Biochemist: How can an antibody cover a hydrophobic patch while accommodating the charged groups around it? That is the problem on this DUF6908 domain-containing protein from Bacteroidota.

The target is: MANPYNKKRGRSRTRNVNKAMESLNQNAKEIFCKIIDAMNGKQNLKLHAKNCFPLIIEQIGYNIDTEFGKGCLYSFCQYFVQNGDLMQDPEMCFLVVDNRTDKSAAIDDVYVFPYMYQLARLCFYECSIDMCDKIVEVKTAMQIKHKLLAQVWLDELKSLGFLKLL

The starting Fv is: VH: QVQLVESGGGVVQPGRSLRLSCAASGFSVEVYSMHWVRQTPDRGLEWVAIITSAVDKTFYADSVKGRFTISRDNYKNTLYLQMNSLRAEDTAVYFCARTLLALSPLDGIKYWGQGTLVTVSS VL: DIQMTQSPSTLSASVGDRVTITCRASQSVDEYLAWYQQKPGKAPKLLIYKASSLQTGVPSRFSGSGSGTEFTLTISGLQPDDFVTYYCLQPQIPSTFGQGTKVEIK

Folding the sequences together gives this model.
């Protein structure tokens, strides 16, 4: 007997979903890759430069489909303690597509897309790339802002001596 | 190198308005938290306002809330302080200032302009 | 708002002396306190941030200590250029300065 409820049809709507996103500049990408390469496949790395709050790097995702290849997700977070609580100030997250054959290959084959920024003290949170196992949508203006912030922050981390700990 | 140059100070009557400008170079005003701080000989340094990095949240000292507005123009790389309903006690040297770090304001202020004098008198 | 009380208001000392300046906060500010030096007619200069971290280029005779509500700036071996005014700042939002300490030659 045929199913009589075969009439559930939504109107198909074509949406132009924005997926444009920008990778870090050369200087920031070099800093980022030195830090990630120092993880040596571990899930996290803690760096504690003199007179700075510790920086914790964690791999938080993998197997994200992108037009550039398979991506991994990383969190970079500095923490301080306030009244016994750990506060993320700041935290940024990165979608990384690393197409290098080994660590000595040109970093032109690496794409690093900052996509999240959090300041716990100001109750501030932004996420510029909506994803699951693939890219769903990008808030490009916000993602470009995340790129600019990440580039300055990575340069500051280098200047504060974090790379010398590697 | 980081430079901050204030302008727009002068003598004004109480109740009038004035806009201060701060031209920045060597960094982006969008990416750093920026402050206005004022100073008088008898009260010392007084924090006035902040506009936070990248998100344009603004906060003010109680003495200026509702009268002063901090803003920035990312294209001109310039910070502003709009001062309305000026009072005699607003007479001070006004400094433009930038935080030490881009993403964490908790490490304080490192870079300062040389200041611009605002005198409010009848 | 967090009130910052700085003492003393004025301090008399001689070249070579060791002096201390104190800031007290009305509530805990954890480690988030900065110290500034200001010469007449000039902008403030950052000496110490995060209570005890010496800013690049600042002489090692300057040191800071404290946490929570009580903080000190110590100058070991005062030099002629150190007879100026010092301020503390708690840099949270809203930020507050202490009222200043003038260090005068005896």
């Amino acid at each position: 007997m045929a199913n009589p409820y075969n009439k559930k049809r939504g109107r198909s709507r074509t949406r132009n979903v924005n997926k444009a996103m920008e990778s870090l500049n050369q200087n920031a990408k070099e800093i980022f890759c030195k830090i990630i390469d120092a993880m040596n496949g571990k899930q996290n790395l803690k760096l504690h430069a003199k007179n700075c709050f510790p920086l914790i790097i964690e791999q938080i995702g993998y197997n994200i489909d992108t037009e550039f290849g398979k991506g991994c997700l990383y969190s970079f977070c500095q923490y301080f303690v306030q009244n016994g609580d750990l506060m993320q100030d700041p935290e940024m997250c990165f979608l990384v597509v690393d197409n290098r054959t080994d660590k000595s290959a040109a970093i032109d084959d690496v794409y690093v897309f900052p996509y999240m920024y959090q300041l716990a003290r100001l109750c501030f949170y932004e996420c510029s790339i909506d994803m699951c196992d693939k890219i769903v949508e990008v808030k490009t203006a916000m993602q470009i802002k995340h790129k600019l912030l990440a580039q300055v922050w990575l340069d500051e981390l280098k200047s504060l001596g974090f790379l010398k700990l590697l | 190198q980081v430079q901050l140059v204030e302008s727009g100070g002068g003598v004004v009557q109480p109740g009038r308005s004035l806009r201060l400008s701060c031209a920045a170079s060597g960094f982006s005003v969008e990416v750093y938290s920026m402050h206005w701080v004022r100073q008088t000989p008898d009260r010392g340094l007084e924090w006035v306002a902040i506009i936070t990095s990248a998100v344009d949240k603004t906060f003010y000292a109680d003495s200026v809330k509702g009268r002063f507005t901090i803003s920035r123009d990312n294209y001109k790389n310039t910070l502003y302080l709009q001062m309305n309903s000026l009072r005699a006690e607003d007479t001070a040297v006004y400094f433009c200032a930038r935080t030490l770090l881009a993403l964490s304001p908790l490490d304080g202020i490192k870079y300062w302009g040389q200041g611009t004098l605002v005198t409010v008198s009848s | 708002d967090i009130q910052m009380t700085q003492s003393p208001s004025t301090l008399s000392a001689s070249v070579g002396d060791r002096v201390t300046i104190t800031c007290r906060a009305s509530q805990s500010v954890d480690e988030y306190l900065a110290w500034y030096q200001q010469k007449p007619g000039k902008a403030p200069k950052l000496l110490i941030y995060k209570a005890s971290s010496l800013q690049t280029g600042v002489p090692s005779r300057f040191s800071g200590s404290g946490s929570g509500t009580e903080f000190t700036l110590t100058i070991s071996g005062l030099q002629p250029d150190d007879f100026v005014t010092y301020y503390c700042l708690q840099p949270q939002i809203p930020s507050t300065f202490g009222q200043g300490t003038k260090v005068e030659i005896k």

Structural biologist: All structures and binding effects here come from computation, not measurement. Numbering is sequential along each chain. Antibody residues carry VH or VL; the rest are the target's. Each variant builds on the baseline, the best design so far.

Biochemist: What is the net effect of VH p.Thr52Asn with VH p.Leu106Ile?

Structural biologist: A predicted loss in binding. VH 52 only grazes Leu122 either way, while VH Ile106 keeps Arg121 but loses Phe80. Hydrogen bonds to the Leu122 and Asn51 backbones also disappear.

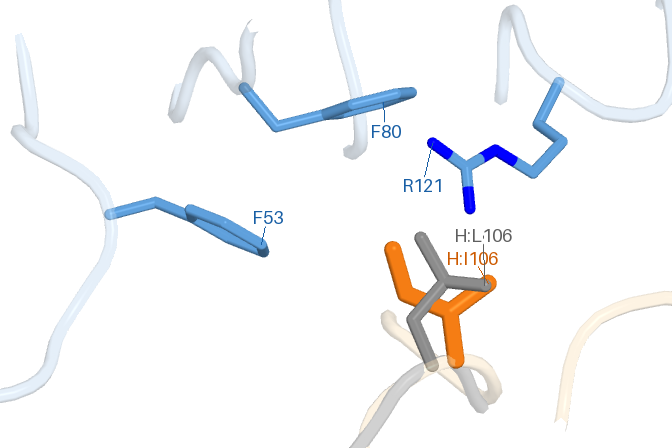
VH p.Leu106Ile, old side chain gray and new orange, with target Phe53, Phe80 and Arg121 in blue. Throughout, dashed lines are the polar contacts of just the one model drawn; only those that persist from model to model count as bonds in the text.

Biochemist: Could VH p.Leu106Ile alone boost affinity?

Structural biologist: No, predicted binding stays level. The Phe80 contact again goes, while VH Lys57 gains Phe124. The earlier loss therefore probably involves VH Asn52, alone or in combination.

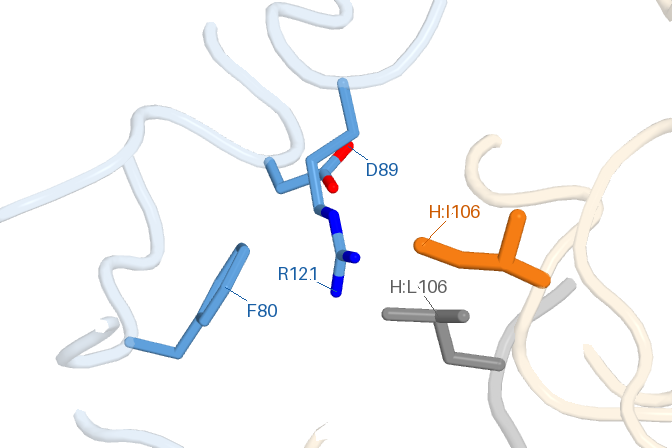
VH p.Leu106Ile with target Phe80, Asp89 and Arg121.

Biochemist: Is VH p.Val31Gln with VL p.Ser53Lys favourable?

Structural biologist: No, it is predicted to be strongly unfavourable. In the baseline, VH Val31 rests on helical Leu149 and Val152, and VL Ser53 on Asn51. The variant cannot be placed reliably, so its contacts offer no explanation.

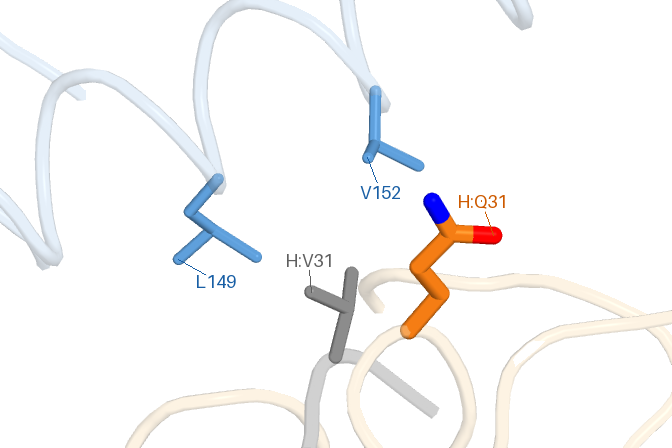
VH p.Val31Gln with target Leu149 and Val152.

Biochemist: What does VL p.Tyr32Leu do overall?

Structural biologist: It gives a predicted gain and becomes the baseline. In CDR-L1, tyrosine meets Phe53 and Phe80; leucine keeps only Phe80. VH Pro105 gains Leu119, though VH Tyr32 loses its hydrogen bond to Glu156. Perhaps the smaller side chain lets neighbouring loops settle better.

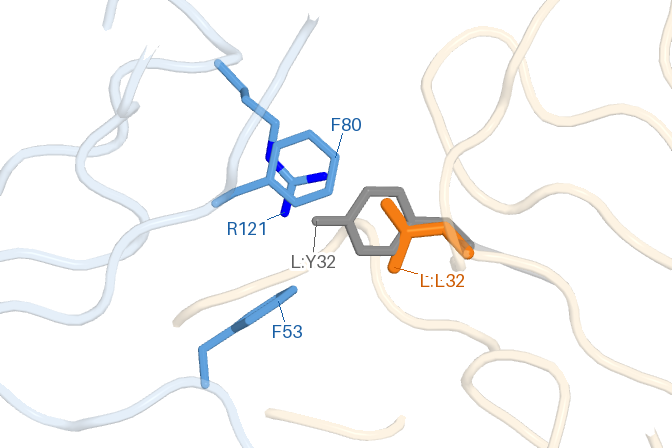
VL p.Tyr32Leu with target Phe53, Phe80 and Arg121.

Biochemist: Could VH p.Val31Pro with VL p.Lys50Asn strengthen binding?

Structural biologist: No, it is expected to stay level. VL Asn50 packs against Phe53, which lysine only brushes. VH Pro31 keeps Val152 but loses Leu149, and contacts elsewhere with Leu119 and Leu122 lapse.

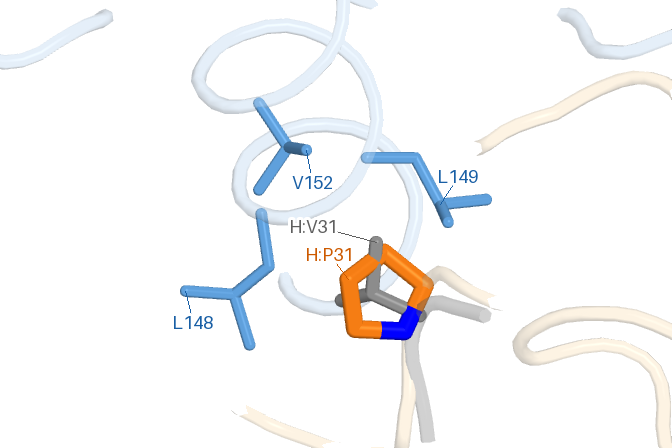
VH p.Val31Pro with target Leu148, Leu149 and Val152.

Biochemist: Is VH p.Ala102Met with VH p.Asp107Tyr a favourable change?

Structural biologist: No, it is modelled as unfavourable. In CDR-H3, methionine preserves the backbone hydrogen bond to Glu156 and adds packing there and on Val152. Tyrosine trades a salt bridge with Arg121 for packing and hydrogen bonding at Phe53. Losing that charge pair may outweigh the additions.

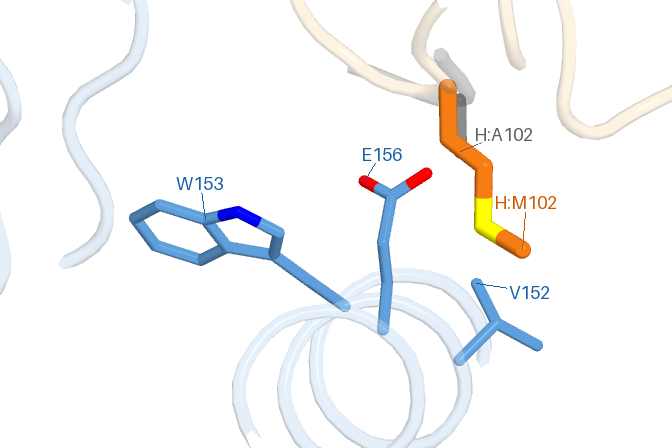
VH p.Ala102Met with target Val152, Trp153 and Glu156.

Biochemist: What is the net result of VH p.Tyr32Leu with VH p.Leu101Pro?

Structural biologist: A large predicted loss. Their respective contacts with Val152 and Glu156 almost vanish, and VH Val31 also leaves Val152. The hold on this helix seems to loosen, possibly because proline reshapes CDR-H3, though either mutation could be responsible.

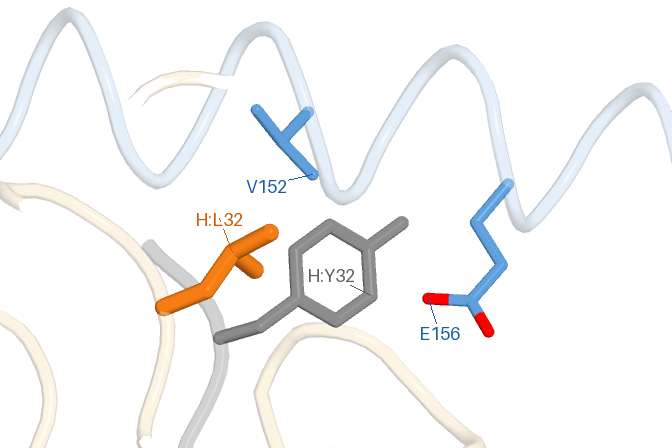
VH p.Tyr32Leu with target Val152 and Glu156.

Biochemist: Could VH p.Leu101Phe raise affinity?

Structural biologist: No, computed binding is about the same. The larger ring keeps Glu156 and reaches Leu160, and VH Tyr32 regains its hydrogen bond, but VH Phe59 loses Leu122. Added contact need not mean improvement.

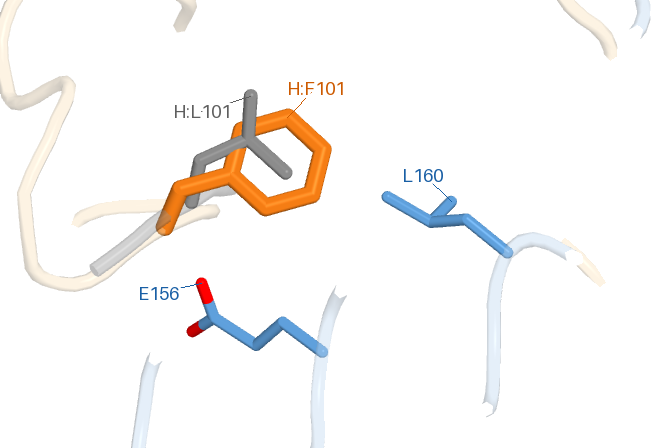
VH p.Leu101Phe with target Glu156 and Leu160.

Biochemist: Would you call VH p.Val55His with VH p.Leu101Lys favourable?

Structural biologist: Neutral, by prediction. Histidine retains valine's Phe124 contact and hydrogen-bonds to Glu126. Lysine scarcely reaches Glu156 despite their opposite charges, and VH Ala54 loses its backbone bond to Lys145. These changes may cancel.

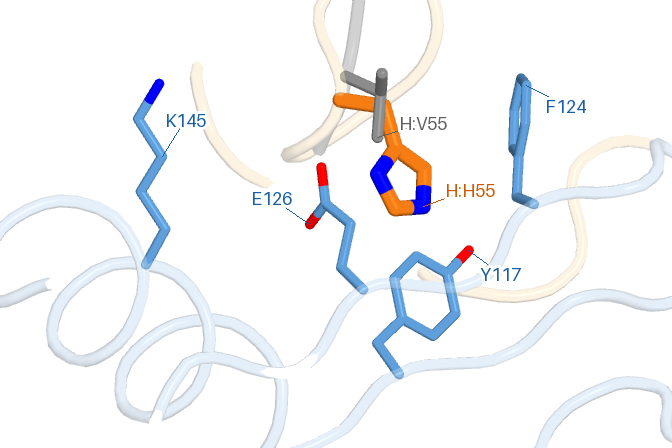
VH p.Val55His with target Tyr117, Phe124, Glu126 and Lys145.

Biochemist: How does VH p.Val31Asp affect binding overall?

Structural biologist: It brings a predicted loss. Aspartate keeps Val152 but gives up Leu149, and VH Tyr32 leaves Val152. The variant with proline here also loses Leu149 yet stays level, so charge beside a hydrophobic surface is the likelier problem.

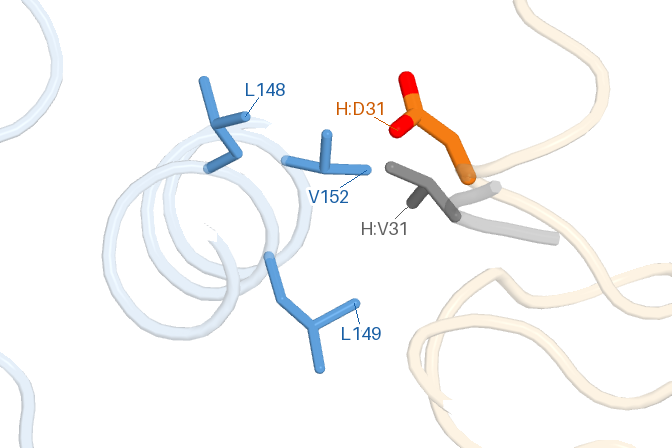
VH p.Val31Asp with target Leu148, Leu149 and Val152.

Biochemist: Could VH p.Ala54Gly with VL p.Asp30Tyr boost binding?

Structural biologist: Yes, a boost is predicted, and both join the baseline. Tyrosine keeps aspartate's Phe80 contact, extends onto Gln82 and hydrogen-bonds to Asn83. Glycine sheds packing on Lys145 and Leu149 but retains the backbone bond to Lys145. A ring with a polar tip plausibly suits the aromatic and amide groups around Phe80, although neither mutation is isolated.

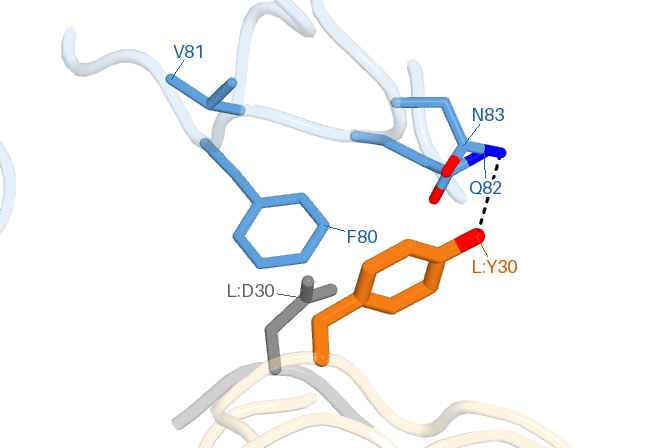
VL p.Asp30Tyr with target Phe80, Val81, Gln82 and Asn83.

Biochemist: Is VH p.Ser104Gln with VH p.Pro105Thr beneficial?

Structural biologist: It is predicted to neither help nor harm. Glutamine loses serine's hydrogen bond to Asp89, while threonine exchanges proline's Leu119 packing for a hydrogen bond to Arg121. One polar contact may offset the other.

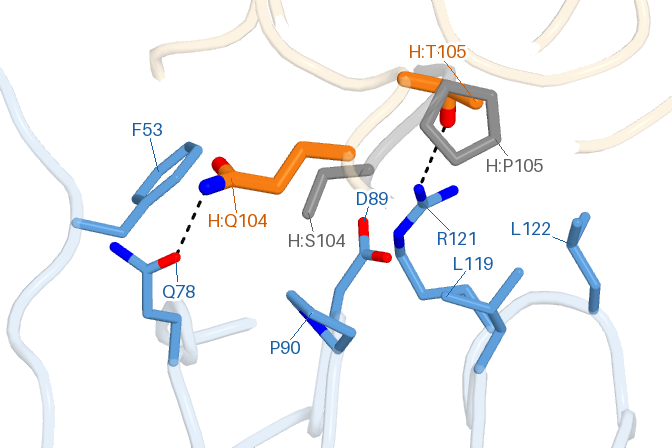
VH p.Ser104Gln and VH p.Pro105Thr with target residues including Asp89, Leu119 and Arg121.

Biochemist: What is the net effect of VH p.Val29Ile?

Structural biologist: Essentially none is predicted. Neither side chain makes lasting contact with the target. VL Lys50 and VL Ser53 lose hydrogen bonds to Asn51, without apparent cost.

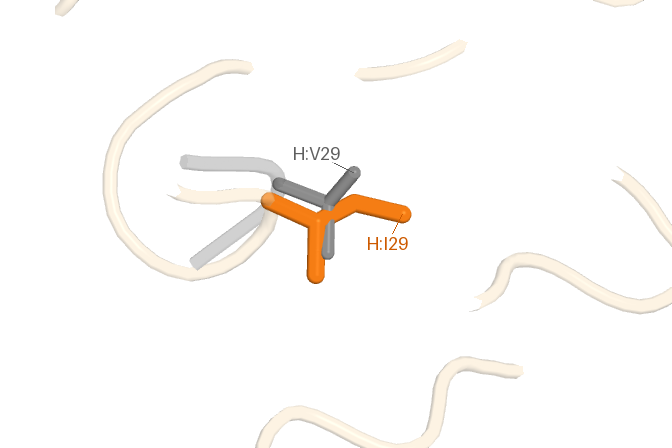
VH p.Val29Ile, with no target residue near enough to draw.

Biochemist: Could VH p.Val55Thr with VH p.Pro105Thr improve affinity?

Structural biologist: Yes, predicted binding improves, and both enter the baseline. VH Thr55 keeps Phe124 but loses Glu126. VH Thr105 leaves Leu119 for Leu122 and bonds to Asp89 through backbone and side chain, while VH Ser104 releases Asp89. Threonine offers donors that proline lacks, but its earlier pairing is neutral, so any benefit seems to depend on context.

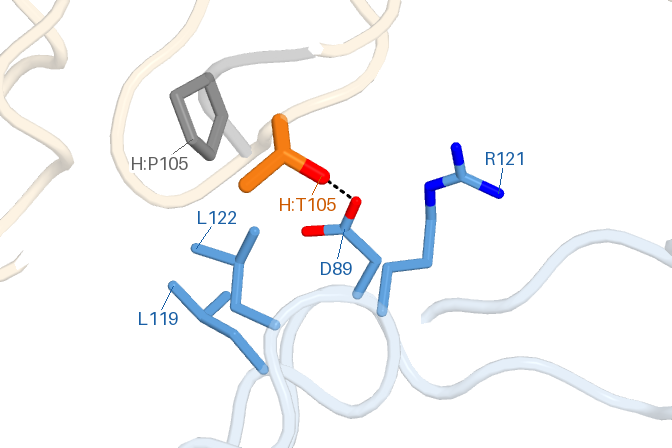
VH p.Pro105Thr with target Asp89, Leu119, Arg121 and Leu122.

Biochemist: Is VH p.Leu101His with VH p.Ala102Arg favourable?

Structural biologist: No, predicted binding is far worse. Histidine keeps leucine's Glu156 and Leu160 contacts. Arginine forms salt bridges with Asp155 and Glu156, but alanine's backbone bond to Glu156 goes, and CDR-H1 loses contacts with Lys145, Leu149 and Val152. The extra bulk may displace that loop.

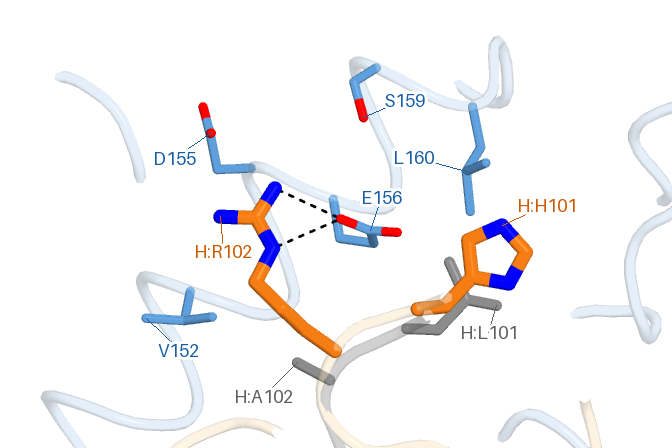
VH p.Ala102Arg and VH p.Leu101His with target Val152, Asp155, Glu156, Ser159 and Leu160.

Biochemist: Which design is best overall?

Structural biologist: The one combining VH p.Ala54Gly, VH p.Val55Thr, VH p.Pro105Thr, VL p.Asp30Tyr and VL p.Tyr32Leu. It is predicted to bind far better than the start, with a confidently modelled interface.

Its sequence is: VH: QVQLVESGGGVVQPGRSLRLSCAASGFSVEVYSMHWVRQTPDRGLEWVAIITSGTDKTFYADSVKGRFTISRDNYKNTLYLQMNSLRAEDTAVYFCARTLLALSTLDGIKYWGQGTLVTVSS VL: DIQMTQSPSTLSASVGDRVTITCRASQSVYELLAWYQQKPGKAPKLLIYKASSLQTGVPSRFSGSGSGTEFTLTISGLQPDDFVTYYCLQPQIPSTFGQGTKVEIK

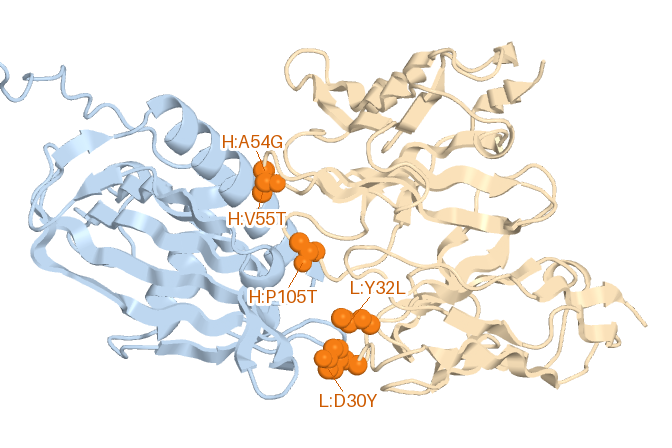
The final complex, target pale blue and binder pale orange, with side chains that differ from the start as orange spheres.

Biochemist: So what does this target want from a binder?

Structural biologist: The predictions favour a hydrophobic centre, with VH Leu103 against Pro90, Met92, Tyr117, Leu149 and Trp153, and leucine or isoleucine at VH 106. Along the helix, they favour nonpolar VH 31, tyrosine at VH 32 and a small VH 102 whose backbone bonds to Glu156. At Phe80, they prefer leucine to tyrosine at VL 32. They also favour VL Tyr30 reaching Asn83 and VH Thr105 bonding to Asp89, each supported only alongside its partner, VH Gly54 and VH Thr55 respectively.

They argue against aspartate at VH 31 and, on evidence from paired mutations, against asparagine at VH 52, proline at VH 101 and bulk at VH 102, even when it brings new salt bridges.